Designing a minibinder against a Bacillaceae dTTP/UTP pyrophosphatase

How does a helical protein grip an exposed strand and the loops around it? This site on dTTP/UTP pyrophosphatase from Bacillaceae mixes hydrophobic side chains with polar side chains and open backbone. A binder has to cover the greasy surface while replacing the hydrogen bonds that the polar groups would otherwise make with water.

The target sequence is: MNTFLLASSSPRRSEFLKQCHYQFFTQPSNVEETFDPTWENDTIVKELARRKAASVAANHPNAVVLGADTIVVHNGKHLGKPANVAEAKTMLMALSNSTHTVYTGVAILHGNKEHVFSDAAKVTFDELTPERLERYLQSGDSLDKAGAYGIQSFGAIFVSRIEGDFYTVAGLPLSKTAKALEKFHIYPNIG

The starting minibinder, 91 residues long, is: SLKEVKKAIGKLEELKELIEKFEKLLFSEENDIEAQMRVLNEIQDVTIDITSKIEYLKDRGNKYAKAIENELYALFDMLKALLQEFEAKNQ

All structures and binding effects described here are computed predictions, not experimental findings.

The binder meets the target with its second and third helices. Helix 2 lies along target residues Y22 to P28 and reaches S9, S14 and K18. Helix 3 covers the target's F25, Q27 and P28 and extends toward H60 and the amino terminus. Each variant makes one change to the best design so far and is compared with it.

1. Does Q44M leave the binder binding the target better or worse than the starting design? Far worse, by prediction. Binder Q44, on helix 2, hydrogen-bonds to the backbone of target Y22 and rests against F24 and F25. Methionine has similar reach but lacks the amide, and the variant cannot be placed reliably on the target. The polar tip may be what is missed, and Q44 stays.

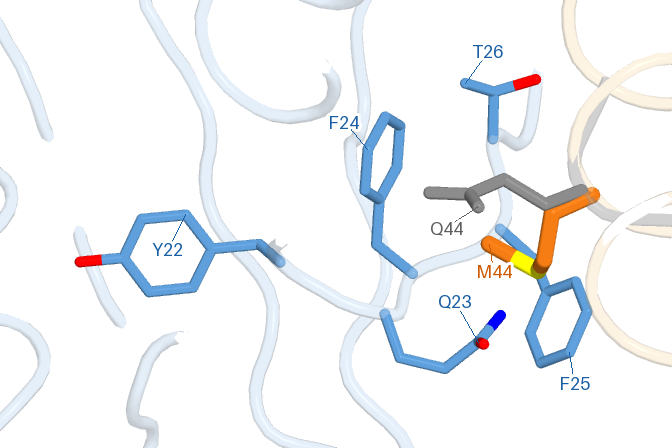
Q44M laid onto the earlier pose near target Y22, F24 and F25, with the old side chain gray, the new one orange and target residues blue. Throughout, dashed lines are the polar contacts of just the one model drawn; the text follows the consensus of the predictions, so the two can differ.

2. Does the L79Y variant gain or lose affinity for the target? It loses a great deal of predicted affinity. Binder L79, on helix 3, sits against the ring of target F25. With tyrosine, no convincing bound arrangement emerges, so we can only infer that a larger, more polar side chain fits this spot poorly. Leucine is kept.

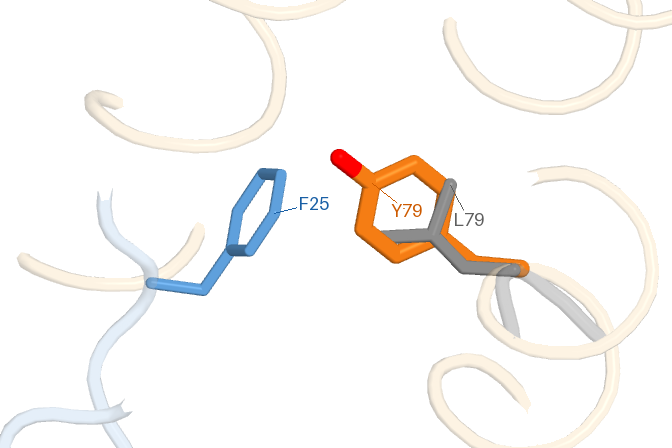
L79Y laid onto the earlier pose, beside target F25.

3. How would you characterise the impact of Q44A on the bound state? The modelled bound state is greatly destabilised. Alanine is too short to reproduce glutamine's hydrogen bond to target Y22 or its packing against F24 and F25, and the binder's placement again becomes uncertain. Taken with methionine, this suggests that the position needs a polar group on a long side chain.

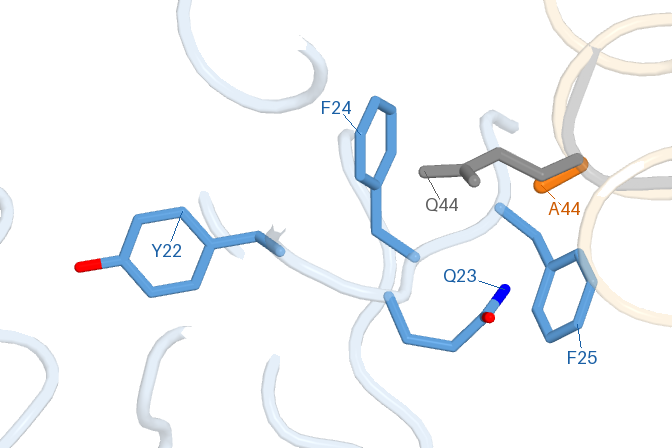
Q44A laid onto the earlier pose, with target Y22, Q23, F24 and F25.

4. If the binder carries L83A, does its binding get stronger? No, it is predicted to weaken sharply. Binder L83, on helix 3, only grazes target T3 and F25, yet the alanine variant yields no trustworthy complex. Such light contact does not explain so large a loss. Leucine may support neighbouring side chains or the binder's own fold, and it is retained.

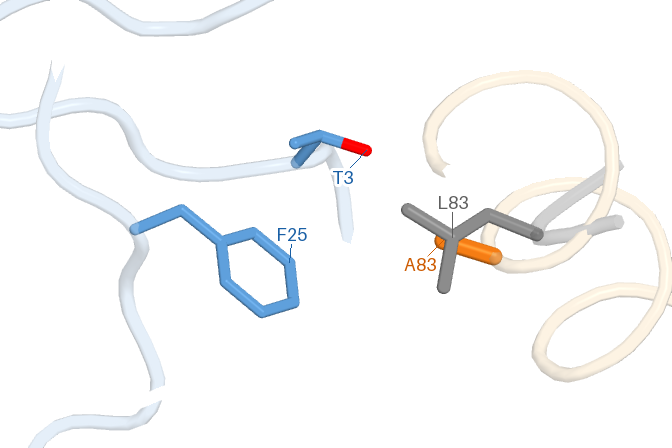
L83A, with target T3 and F25.

5. Is binding better or worse with K80Y? Predicted binding is far better. On helix 3, binder K80 hydrogen-bonds to target H60 and the backbone of N59. Tyrosine instead lies against H60 and P61 and bonds to the backbone of N62. Nearby, binder Q84 gains a hydrogen bond to target N62, and binder E87 picks up target N2 and the T3 backbone. A rigid ring with a polar tip seems to suit this loop, and K80Y is carried forward.

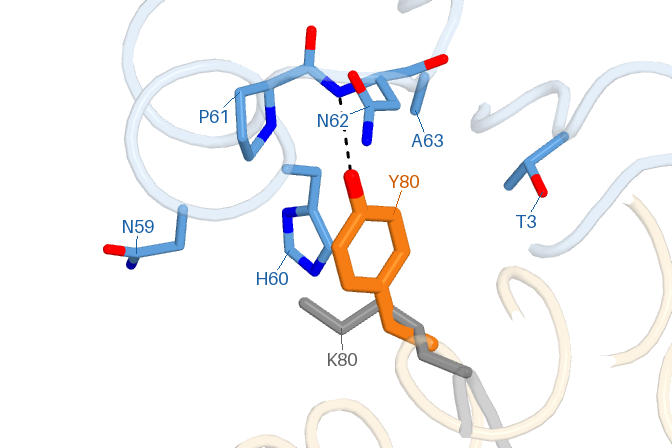
K80Y, with target T3 and the stretch from N59 to A63.

6. Does T47Q gain or lose affinity against the best design so far? It gains predicted affinity. Binder T47, on helix 2, hydrogen-bonds with target T26. Glutamine bonds to both the backbone and the side chain of T26 and adds packing against F25 and T26. Some neighbouring contacts lapse, including that of binder T51 with target P28, but fuller coverage of the strand plausibly outweighs them. T47Q joins K80Y.

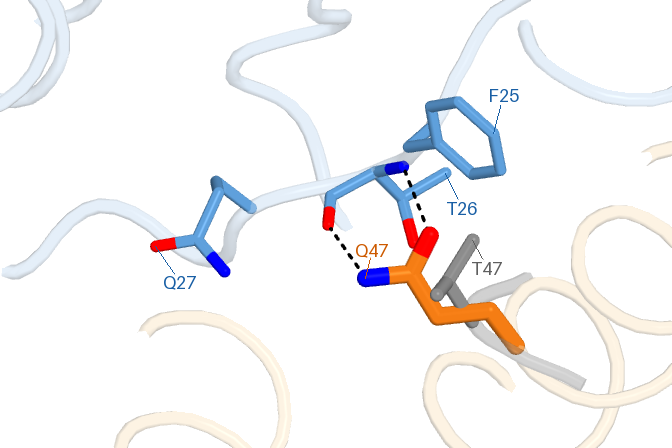
T47Q, with target F25, T26 and Q27.

7. What does D59K do to the bound state? Its computed stability is essentially unaltered. Binder D59, on helix 2, now lies close to the like-charged target D144, and lysine turns that pairing into a salt bridge. Meanwhile, binder Y73 loses its hydrogen bond to the backbone of target P28. The effects may cancel, or water may screen the charges enough that they matter little. D59 stays.

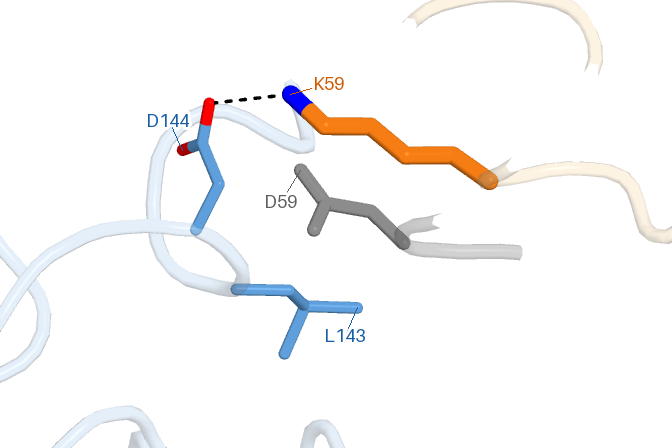
D59K, with target L143 and D144.

8. Would L72Y make binding stronger? Yes, it is expected to. In the best design so far, L72 on helix 3 has no persistent contact with the target. Tyrosine reaches the backbone of target T26 and hydrogen-bonds to it. Binder F76 also gains contact with that threonine, while binder T51 gives up its hydrogen bond there and regains target P28. Satisfying an exposed backbone group is a likely source of the gain, and L72Y is kept alongside T47Q/K80Y.

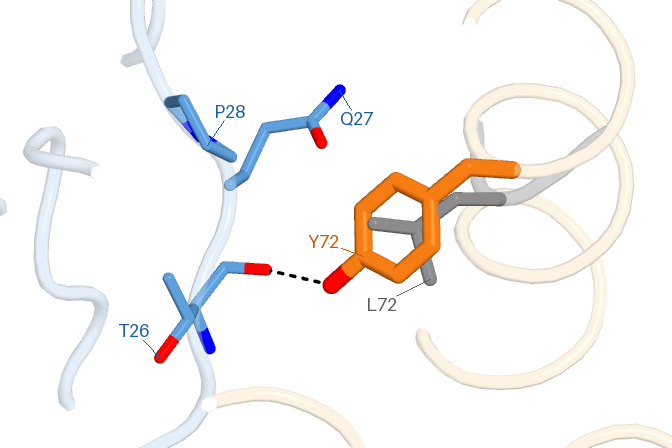
L72Y, with target T26, Q27 and P28.

9. Does I48S leave the binder holding the target better or worse? Worse, in the prediction. Binder I48, on helix 2, nestles against target S14, K18 and F24. Serine offers a hydrogen bond to S14 but gives up that packing. The new bond apparently cannot repay the loss of buried hydrophobic surface, so isoleucine remains.

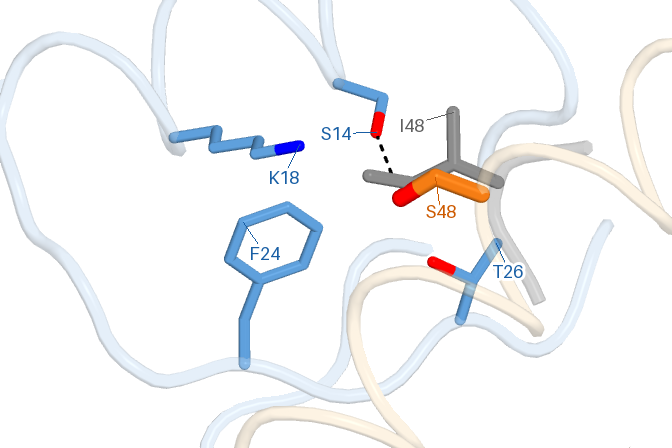
I48S, with target S14, K18, F24 and T26.

10. Is affinity gained or lost with F76L? Much of the predicted affinity is lost. From helix 3, binder F76 spans target L5, T26, Q27 and H60, whereas leucine reaches only Q27. Binder Y80 picks up contacts with target L5 and Q27, but binder T51, E55 and Y73 all lose packing. Hydrophobicity alone seems insufficient without the breadth of the ring, and F76 stays.

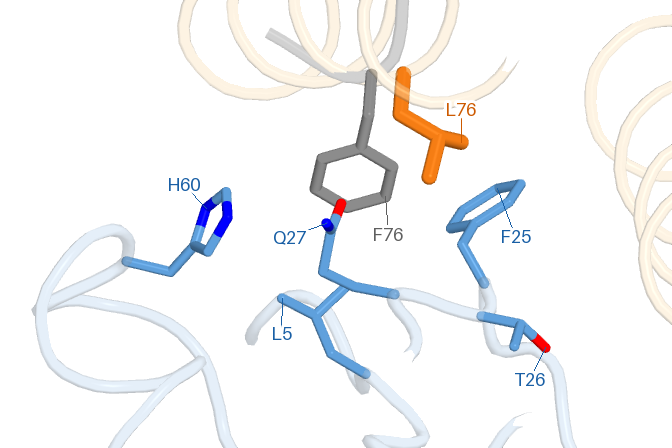
F76L, with target L5, F25, T26, Q27 and H60.

11. How does T51S affect the bound state? The modelled complex is destabilised. Binder T51, on helix 2, leans on target T26 and P28. Serine, which lacks threonine's methyl group, trades that packing for a hydrogen bond to T26. Other contacts shift in both directions, with binder E55 losing its hydrogen bond to target S9. As at binder position 48, close packing appears more valuable than an added polar contact, and T51 is kept.

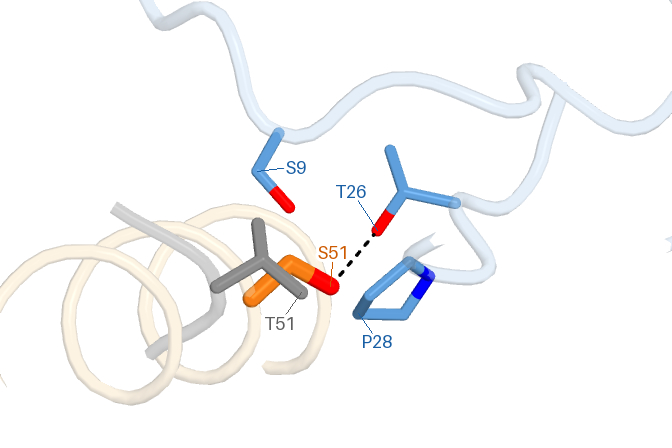
T51S, with target S9, T26 and P28.

12. If the binder carries Q44K, does it bind more strongly? No, predicted binding stays about the same. Binder Q44 now hydrogen-bonds to target Q23 as well as the Y22 backbone. Lysine loses the Y22 bond, keeps the one to Q23 and lies along F24 and F25. Unlike methionine and alanine, it combines length with a hydrogen-bond donor, which may explain the tolerance, although those changes belong to an earlier design. Glutamine remains.

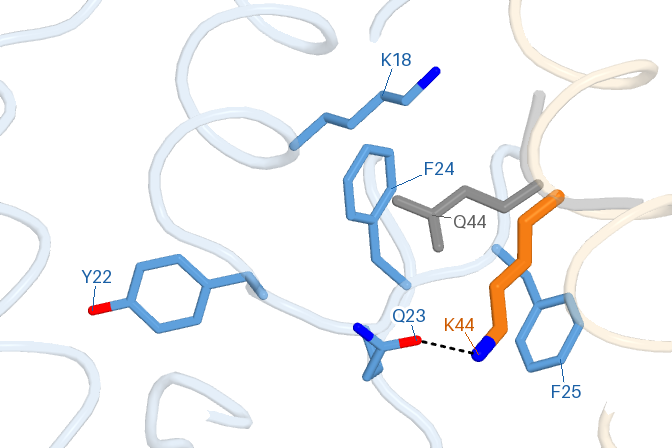
Q44K, with target K18 and Y22 to F25.

13. With M37N, does the binder hold the target more tightly or less? Neither; computed binding looks about equal. Binder M37, on helix 2, only brushes target Q23 and N189. Asparagine forms a hydrogen bond to Q23, but at the rim of the interface this probably just replaces a bond to water. The change is not adopted.

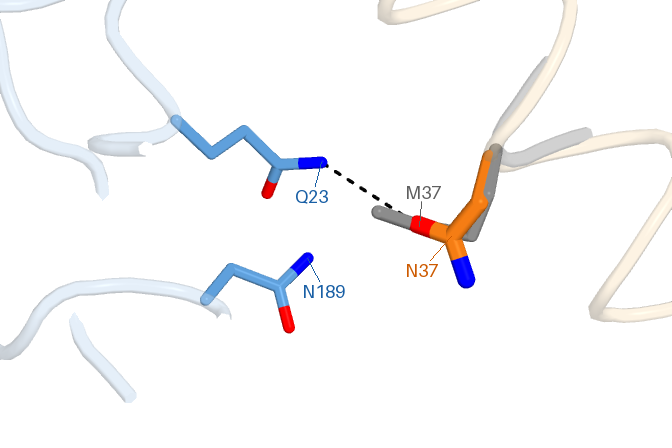
M37N, with target Q23 and N189.

14. Does the F76K variant gain or lose affinity? It is predicted to lose heavily. The binder's ring no longer covers target L5, T26, Q27 and H60, and no dependable binding geometry is found. Lysine lacks a flat face and would bring a charge into a partly hydrophobic site. Together with the leucine variant, this points to a need for aromatic shape, so F76 stays.

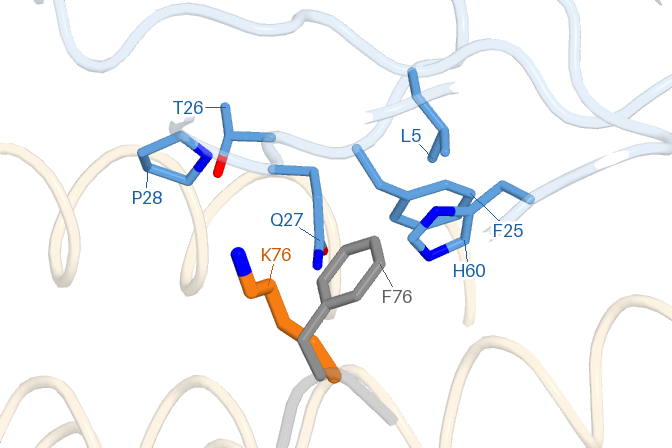
F76K, with target L5, F25 to P28 and H60.

15. What is the impact of S52A on the bound state? Its predicted stability is about unchanged. Binder S52, on helix 2, makes only glancing contact with target S9 and P11. Alanine settles against P11 and generally favors a helix, but the extra contact is presumably too small to matter. Serine is retained.

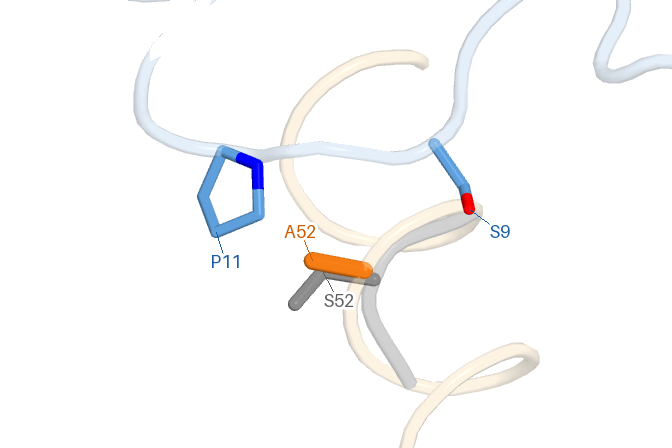
S52A, with target S9 and P11.

16. Would binding strengthen with I48Y? No, it is expected to weaken greatly. Tyrosine touches target P11 and S14 but loses isoleucine's contacts with K18 and F24, perhaps because the ring cannot fit the same space. Both serine and tyrosine give up those contacts, which suggests that a medium-sized hydrophobic side chain suits this position. I48 stays.

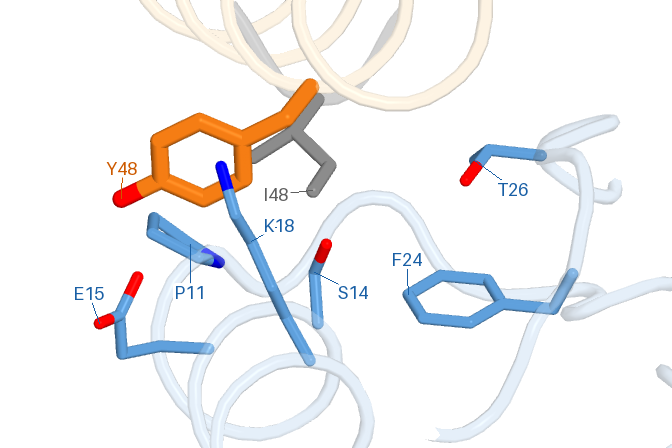
I48Y, with target P11, S14, E15, K18, F24 and T26.

17. Does R60A bind better or worse than the best design so far? Neither; the two are predicted to be about equal. Binder R60, on helix 2, skims target L143, and alanine makes no lasting contact at all. The arginine seems to contribute little to the interface, but removing it brings no advantage and the change is set aside.

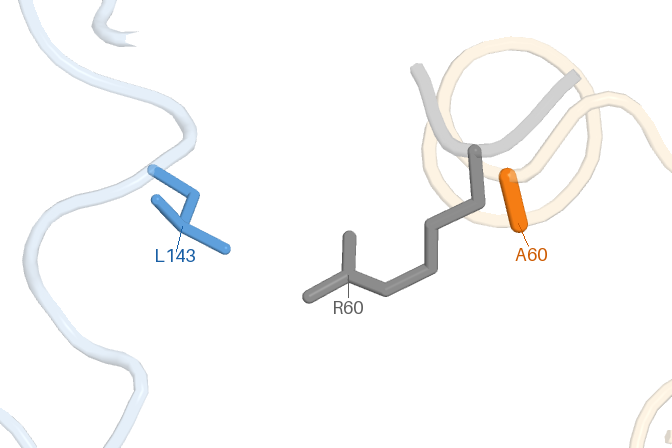
R60A, with target L143.

18. Does Y80K raise or lower affinity? It lowers predicted affinity by a large margin. The restored lysine touches and hydrogen-bonds to target H60, but tyrosine's bond to the N62 backbone is gone. Despite some gains elsewhere, binder L40 and I43 lose contact with target F25, and binder Y73 with target Q27. This mirrors variant 5 and suggests that tyrosine helps seat both helices. Y80 stays.

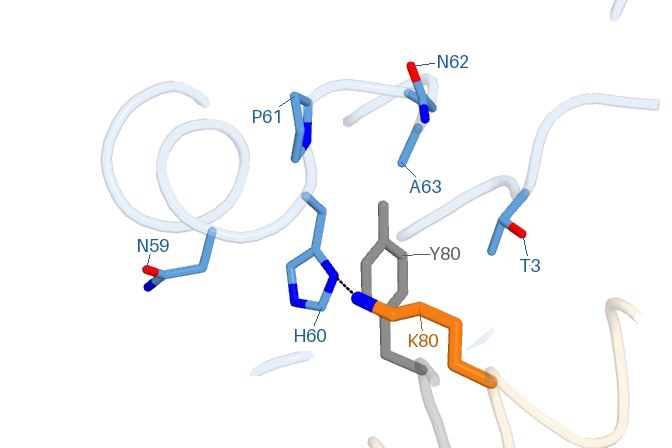
Y80K, with target T3 and residues N59 to A63.

The best design overall is T47Q/L72Y/K80Y. It is predicted to bind far better than the start, and its interface is modelled with confidence.

Its sequence is: SLKEVKKAIGKLEELKELIEKFEKLLFSEENDIEAQMRVLNEIQDVQIDITSKIEYLKDRGNKYAKAIENEYYALFDMLYALLQEFEAKNQ

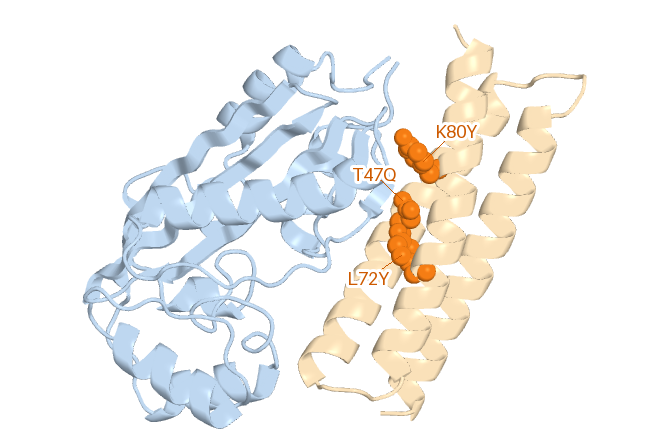
The whole final complex, with the target pale blue, the binder pale orange and the side chains that differ from the start as orange spheres.

What, then, does this target want from a binder? The predictions favor covering the target's F24 to P28 stretch while hydrogen-bonding to exposed backbone. On binder helix 3, that means a broad aromatic ring at position 76, a tyrosine at 80 to engage target H60 and N62, and another at 72 to reach the backbone of target T26. Leucines at binder positions 79 and 83 are favored beside target F25. On helix 2, the predictions favor glutamine at 47, a long hydrogen-bond donor such as glutamine or lysine at 44, and the compact, branched side chains of I48 and T51.

They disfavor replacing the binder's F76 ring with leucine or lysine, returning to lysine at 80, putting tyrosine at 48 or 79, trimming 83 to alanine, removing the polar tip at 44, or trading packing for a serine hydrogen bond at 48 or 51. At the peripheral binder positions 37, 52, 59 and 60, the changes tried leave predicted binding about the same, even when they add a hydrogen bond or a salt bridge.